The target is a nuclear transport factor 2 family protein from Nocardia.

Target sequence: MSEPERTRHLYADLQHFYAAQMRLLDDGFAEEWAATFEPDGSLVQSHRSSARKGRADIADGLRRTVERLRASGTVRRHWIGNITIENDSAAADVIHTRYYALIVESDGEQAPRVHLSADIRDQLVPDRHTWLVRERTITHDPVPTTTPGK

Starting minibinder sequence: VSILAIFLEALRSIADEFMASSRRRRSRRGRRRNRRRARRVVEEMMEDYLEKAKKIISKSSSSDDDDDDDQDDIYEEIKKIALDFYYELFIDI

Here is the predicted structure of the unmutated complex.
Amino acid sequence: MSEPERTRHLYADLQHFYAAQMRLLDDGFAEEWAATFEPDGSLVQSHRSSARKGRADIADGLRRTVERLRASGTVRRHWIGNITIENDSAAADVIHTRYYALIVESDGEQAPRVHLSADIRDQLVPDRHTWLVRERTITHDPVPTTTPGK
Amino acid sequence: VSILAIFLEALRSIADEFMASSRRRRSRRGRRRNRRRARRVVEEMMEDYLEKAKKIISKSSSSDDDDDDDQDDIYEEIKKIALDFYYELFIDI
């Protein structure tokens, strides 16, 4: 298989991986979604003071989000795109990706809205016929804050 | 006035803002049950963030360092925890 052909296959497989992973996230399958991370994988949100580490912590975060969204009747979907493979070598075991995410929310009262826009970087490790996320770093675009205190 | 009391007031203010925002979006039948469930979820989250703040305050006290710069650092750390609560409620991914 040629290098360009191997790159095309990798990119197609990555798109399917992300599509399936975002479906688990959007459908609220917290344990299954967390299982797409390494057992000690990290979910870093650059604006928060600490990362979620390990599948239990990662699943707990999504579970709390699902409970909150259900309580408000909100449907959320993660739309991702502009996926690039950032590695210098296609032979590297760890795959570094970068992509954009738009998180769209609908609640049946207002038109669907963009909740958040983000730039995301992943470290992916091969696992059987798919990947596990070693580390995801999410940097959301600026939003207005109506925050406490100041 | 204790740092913990200030922090709890900030968490309460954030939670109240969130509950008020949700009320504006859903003013229909069945809303009472949904409102009560939403409030419980928010209160559980508040308890988690309160515990985080208590650990920071407890660690600072056991160091026995009474530098004014240390008090400012603790305040800034507590502020970051309150911002994390805001982000989970309003900016969560």
């Amino acid at each position: 298989m040629s290098e360009p052909e191997r790159t095309r296959h990798l990119y197609a497989d990555l798109q399917h991986f992300y599509a399936a992973q975002m479906r688990l996230l959007d459908d609220g399958f917290a344990e299954e979604w967390a299982a797409t991370f390494e057992p000690d994988g990290s979910l870093v949100q650059s604006h928060r003071s600490s990362a979620r580490k390990g599948r239990a912590d990662i699943a707990d975060g999504l579970r709390r989000t699902v409970e909150r969204l259900r309580a408000s009747g909100t449907v959320r979907r993660h739309w991702i795109g502009n996926i690039t493979i950032e590695n210098d070598s296609a032979a590297a075991d760890v795959i570094h990706t970068r992509y954009y995410a738009l998180i769209v929310e609908s609640d049946g009262e207002q038109a669907p809205r963009v909740h958040l826009s983000a730039d995301i970087r992943d470290q992916l490790v091969p696992d059987r016929h798919t990947w596990l996320v070693r580390e995801r770093t999410i940097t959301h675009d600026p939003v207005p804050t109506t925050t406490p205190g100041k | 006035v204790s740092i913990l009391a200030i922090f709890l007031e900030a968490l309460r203010s954030i939670a109240d803002e969130f509950m008020a925002s949700s009320r504006r979006r859903r003013s229909r039948r069945g809303r009472r049950r949904n409102r009560r469930r939403a409030r419980r979820v928010v209160e559980e989250m508040m308890e988690d963030y309160l515990e985080k703040a208590k650990k920071i305050i407890s660690k600072s006290s056991s160091s026995d360092d009474d530098d004014d710069d240390d008090q400012d650092d603790i305040y800034e750390e507590i502020k970051k925890i309150a911002l994390d609560f805001y982000y989970e409620l309003f900016i969560d991914i």

All structures here are predictions, and every binding outcome is computed from them rather than measured.

## Candidate 1

Binder phenylalanine 18 is mutated to tyrosine and aspartate 84 to leucine. Phe18 rests against target Arg68, while Asp84 contacts target Arg48 and hydrogen-bonds to the side chain and backbone of Ser49. The pair is predicted to diminish binding, and no reliable pose emerges. Leucine's side chain cannot form those hydrogen bonds, a plausible cause, although Tyr18 may contribute.

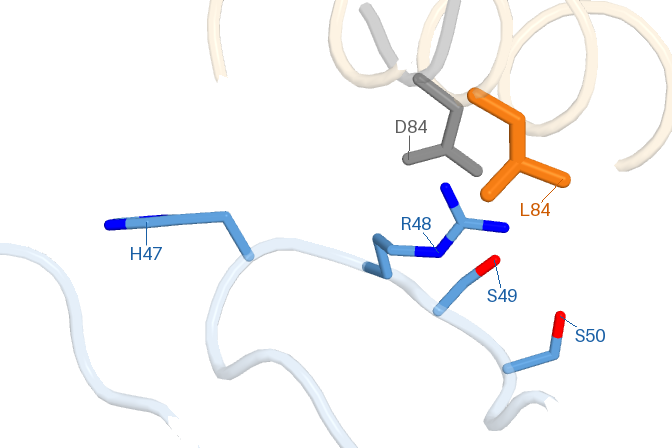
Aspartate 84 to leucine beside target His47, Arg48, Ser49 and Ser50, with the old side chain gray, the new one orange and target residues blue. These views use one predicted model apiece and draw its polar contacts as dashes; a bond that most other predictions lack is treated as absent in the text.

## Candidate 2

Aspartate 84 to serine changes the same partner of target Ser49, and phenylalanine 90 to serine replaces a ring that only grazes target His115. The predicted effect is strongly negative, leaving the binder's placement uncertain. Serine may be too short to substitute for aspartate, and losing Phe90 could destabilize the binder's third helix.

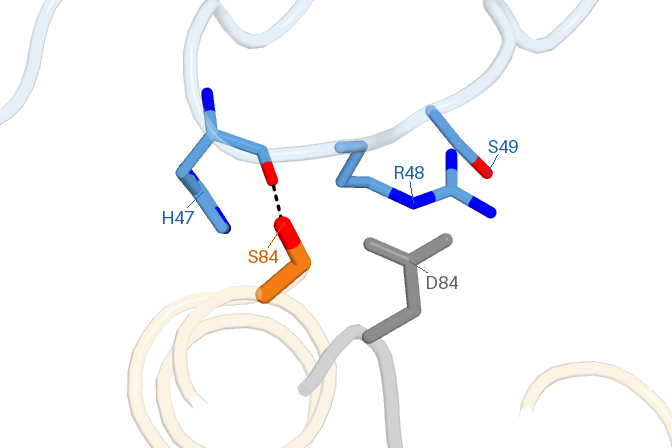
Aspartate 84 to serine, with target His47, Arg48 and Ser49.

## Candidate 3

Lysine 79, which has no consistent target contact, changes to glutamate, and leucine 89, which brushes target Arg68, to glutamine. This candidate comes out behind in the prediction, without a dependable pose. Such sparse original contacts explain little; Leu89 may help support the binder's own fold.

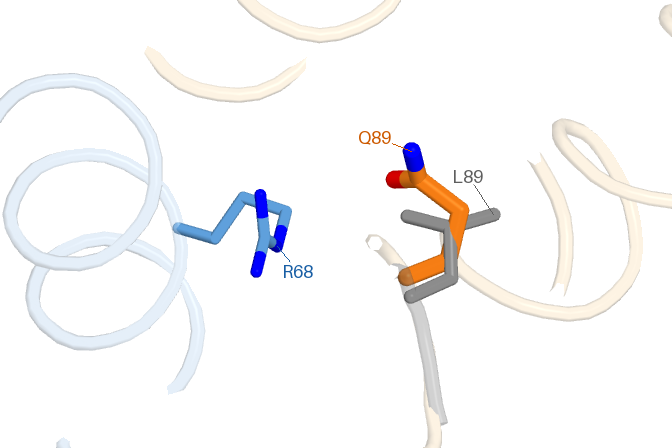
Leucine 89 to glutamine, with target Arg68.

## Candidate 4

Glutamate 17 to alanine accompanies aspartate 84 to glutamate. The original residues hydrogen-bond to target Thr146 and Ser49, respectively. A weaker binder is expected, and its position is unresolved. Glutamate retains the charge at 84 but may overreach Ser49, though the loss of Glu17 could also be responsible.

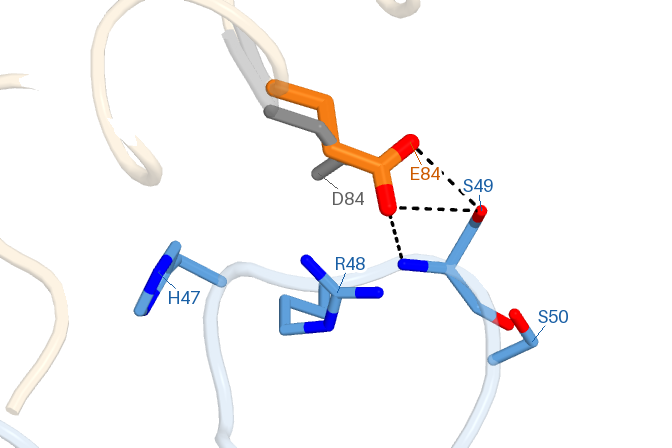
Aspartate 84 to glutamate, with target His47, Arg48, Ser49 and Ser50.

## Candidate 5

Phenylalanine 18, lying against target Arg68, is mutated to leucine, and glutamate 88, salt-bridged to target Arg52 and Arg64, to glutamine. The modelled interface deteriorates, with no trustworthy pose. Removing a negative charge among arginines probably costs attraction, but that effect cannot be separated from losing the ring.

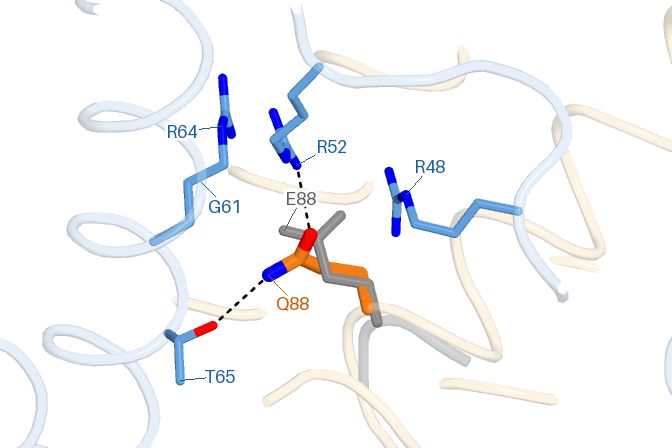
Glutamate 88 to glutamine, with target Arg48, Arg52, Gly61, Arg64 and Thr65.

## Candidate 6

The sole mutation is methionine 45 to glutamine, where the binder's second helix leans on target Arg64. It is predicted to boost binding, and this candidate becomes the template. Binder Gln45 packs against target Arg64 and Arg68 and hydrogen-bonds to Glu67, Arg68 and the Arg64 backbone. An amide both donates and accepts hydrogen bonds, which likely suits this charged helix better than methionine does. Binder Ala38 also meets target Ser72, while Glu88 loses its salt bridge to target Arg52.

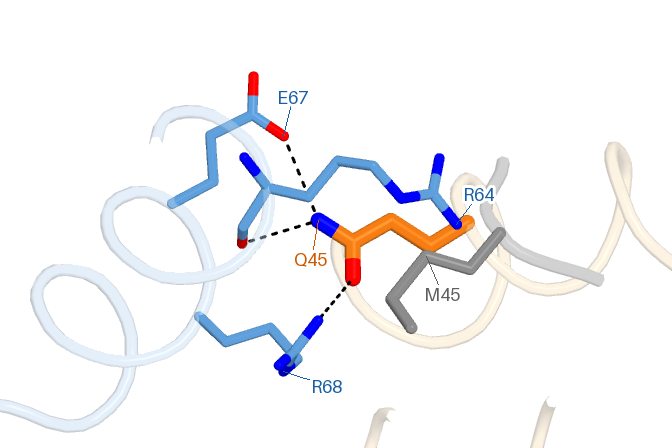
Methionine 45 to glutamine, with target Arg64, Glu67 and Arg68.

## Candidate 7

Phenylalanine 90 changes to tyrosine and aspartate 92 to tryptophan. Phe90 skims target His115; Asp92, in the binder's terminal loop, hydrogen-bonds to target Thr65 and forms salt bridges with Arg68 and Arg76. The predicted effect is negative. Tyr90 remains marginal, whereas Trp92 enters a pocket lined by target Trp33, Leu43, Gln45, Arg52, Gly61, Leu62 and Thr65. The added packing may not repay the lost salt bridges, though Tyr90 could share responsibility.

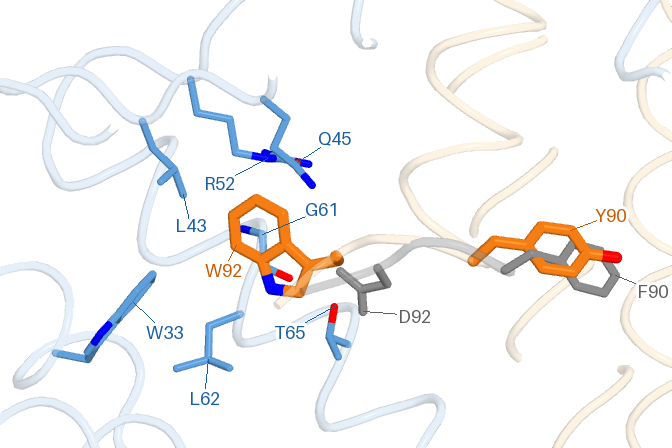
Aspartate 92 to tryptophan and phenylalanine 90 to tyrosine, with target Trp33, Leu43, Gln45, Arg52, Gly61, Leu62 and Thr65.

## Candidate 8

Alanine 38 to leucine is combined with isoleucine 91 to phenylalanine. Ala38 touches target Ala71 and Ser72, and Ile91 sits against target Leu116, His140 and Val143. The modelled interface improves, and both mutations join the template. Leu38 reaches target Arg68, while Phe91 keeps the isoleucine's partners and adds a backbone hydrogen bond to target Gln45. Larger nonpolar side chains may fill these sites more fully, but neither can be credited alone.

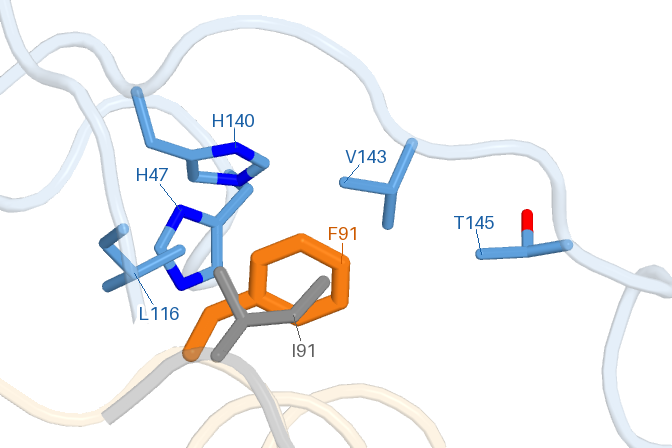
Isoleucine 91 to phenylalanine, with target His47, Leu116, His140, Val143 and Thr145.

## Candidate 9

Tyrosine 86, against target Pro148, is mutated to phenylalanine, and leucine 89, now against target Arg68, to lysine. The candidate falls far behind in the prediction and has no credible pose. Lysine could repel Arg68 or, like glutamine earlier, remove useful hydrophobic packing. The missing tyrosine hydroxyl may also matter.

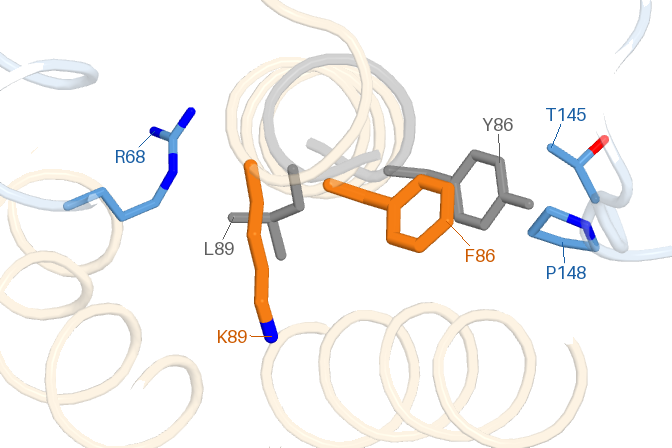
Leucine 89 to lysine and tyrosine 86 to phenylalanine, with target Arg68, Thr145 and Pro148.

## Candidate 10

Leucine 83, which contacts target Pro148, changes to arginine. Predicted binding is essentially unchanged, and the template keeps leucine. Arg83 makes only glancing contact with target His47, suggesting that the Pro148 contact contributes little.

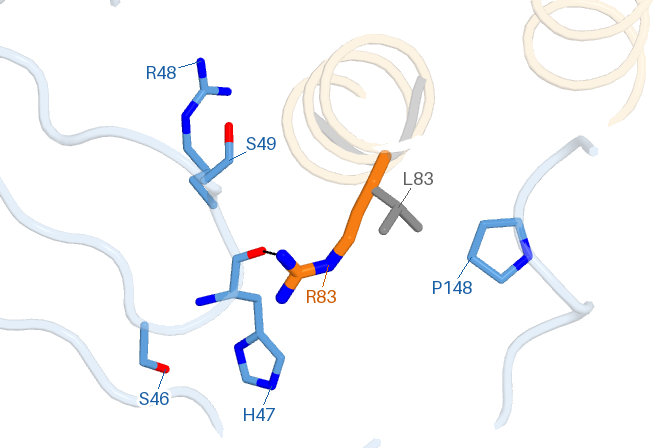
Leucine 83 to arginine, with target Ser46, His47, Arg48, Ser49 and Pro148.

## Candidate 11

Tyrosine 87 to threonine is paired with isoleucine 93 to phenylalanine. Tyr87 lies against target His47, and the terminal Ile93 against target Ile103, Leu116 and Ile138. This candidate is expected to be a stronger binder and becomes the template.

Thr87 hydrogen-bonds to the target's His47 backbone and packs against His47 and Arg48. Phe93 retains a backbone hydrogen bond to target His78 but settles among Leu25, Trp33, Leu43, Gly61, Leu62 and Thr65. This is largely the pocket Trp92 occupied, now filled without sacrificing Asp92. Burying the ring and bonding to the loop may each help; their shares are unknown.

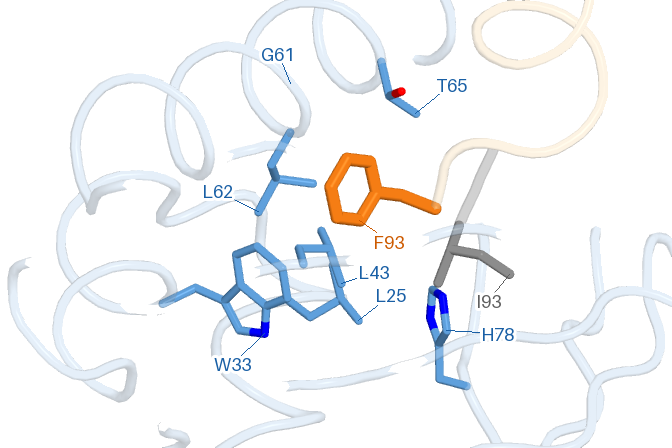
Isoleucine 93 to phenylalanine, with target Leu25, Trp33, Leu43, Gly61, Leu62, Thr65 and His78.

## Candidate 12

Isoleucine 56 changes to valine and isoleucine 81 to leucine; neither original residue consistently touches the target. The prediction is about level, so the template stands. The replacements also stay clear of the target, and such conservative changes probably preserve the helices.

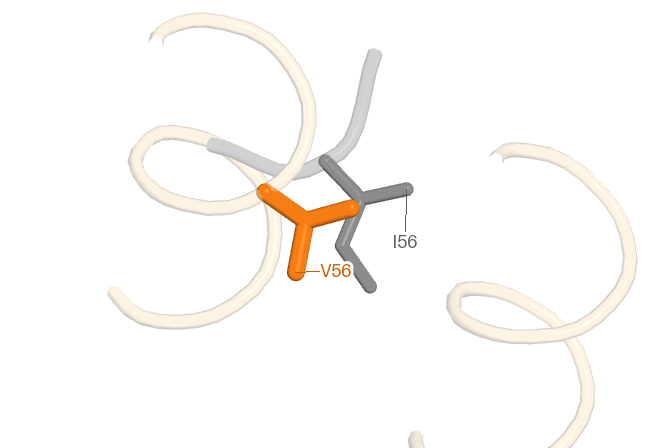
Isoleucine 56 to valine, with no target residue near enough to draw.

## Candidate 13

Arginine 31 to glutamine and aspartate 48 to glutamate alter binder residues salt-bridged to target Glu109 and Arg64, respectively. The predicted effect is neutral, and neither mutation is kept. Gln31 still touches Glu109 without the charge pairing, while Glu48 maintains the bridge to Arg64. The Glu109 salt bridge therefore appears dispensable.

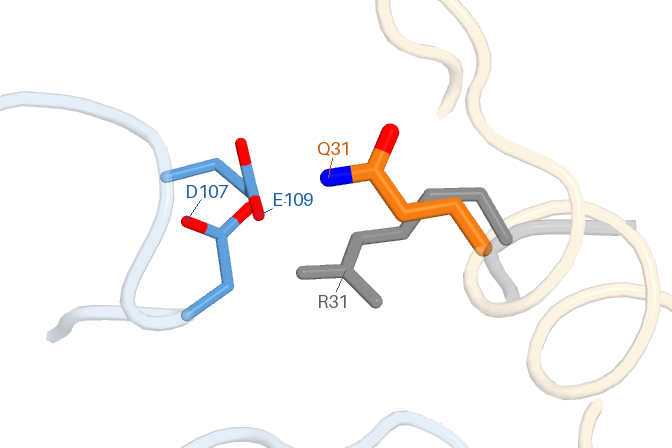
Arginine 31 to glutamine, with target Asp107 and Glu109.

## Candidate 14

Arginine 25 is mutated to tyrosine and leucine 89 to aspartate. Arg25, in a binder loop, pairs with target Asp107 near the like-charged Arg113; Leu89 contacts target Arg68. The modelled interface deteriorates sharply, and no convincing pose remains. Neutral, positive and negative polar residues at 89 have now all accompanied losses, which points to a need for hydrophobicity. Each had a companion mutation, however, and here the Asp107 pairing is also forfeited.

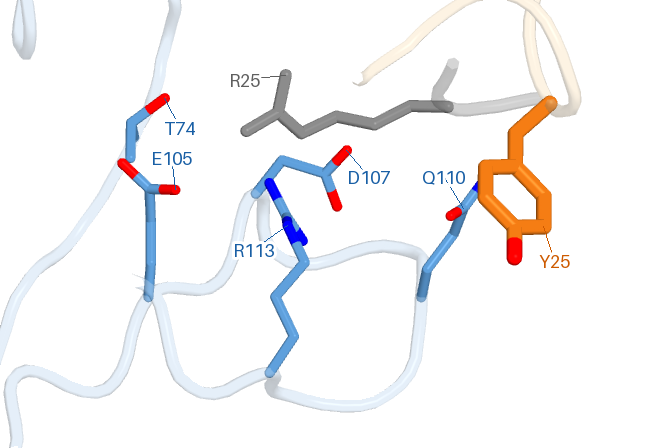
Arginine 25 to tyrosine, overlaid on the template's pose, with target Thr74, Glu105, Asp107, Gln110 and Arg113.

## Candidate 15

Arginine 31, salt-bridged to target Glu109, changes to proline, and arginine 37, against target Ala71, to aspartate. Together they are predicted to diminish binding. The pose shifts: Pro31 still touches Glu109, Asp37 scarcely reaches Ala71, and binder Leu38 leaves target Ser72. Since glutamine was tolerated at 31, distortion of the helix by proline or the charge reversal at 37 seems a likelier cause than the lost bridge.

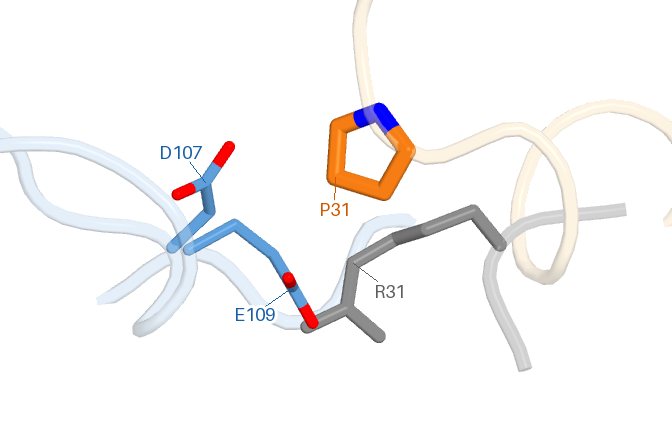
Arginine 31 to proline, with target Asp107 and Glu109.

## Candidate 16

Lysine 80, which rests against target Ser49, is mutated to asparagine. The candidate comes out about even in the prediction and is not adopted. Asn80 preserves the contact, which apparently needs neither lysine's length nor its charge.

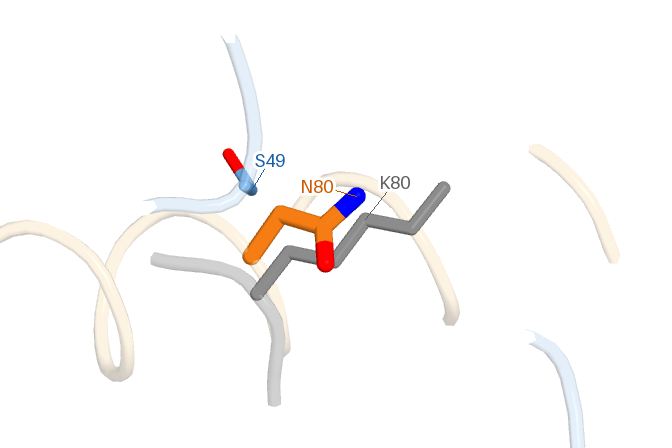
Lysine 80 to asparagine, with target Ser49.

## What the target favors

The best design is candidate 11, which carries Leu38, Gln45, Thr87, Phe91 and Phe93. Its interface is confidently modelled, and it is expected to be a much stronger binder than the starting design.

Final sequence: VSILAIFLEALRSIADEFMASSRRRRSRRGRRRNRRRLRRVVEEQMEDYLEKAKKIISKSSSSDDDDDDDQDDIYEEIKKIALDFYTELFFDF

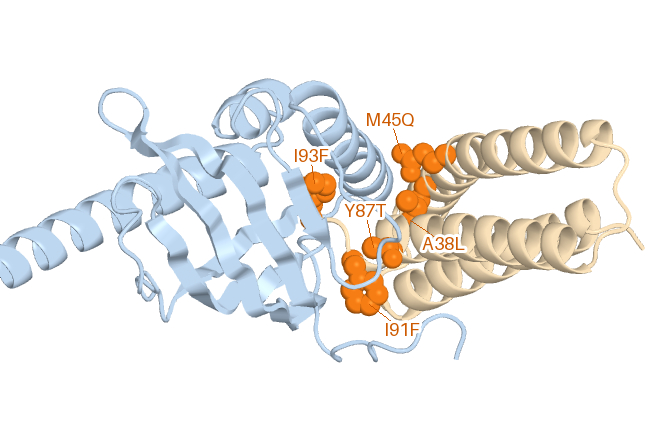
The final complex, with the target pale blue, the binder pale orange and side chains that differ from the start as orange spheres.

The predictions favor aromatic residues at the binder's end: Phe93 in the pocket around target Trp33, Leu43 and Leu62, and Phe91 against Leu116 and His140. Along the target helix bearing Arg64 and Arg68, they favor an amide at binder position 45, acids at 48 and 88, and nonpolar residues at 18, 38 and 89. The target's loop from His47 to Ser49 appears to suit short hydrogen-bonding side chains, the binder's Asp84 and Thr87. Of the adopted mutations, only Gln45 is tested alone.

Binder positions 56, 80, 81 and 83 tolerate the replacements tried. With the caution that the evidence comes from paired mutations, the predictions argue against replacing Asp84 or Arg25, neutralizing Glu88, trading Asp92 for a bulky ring, making position 89 polar, or combining proline at 31 with aspartate at 37.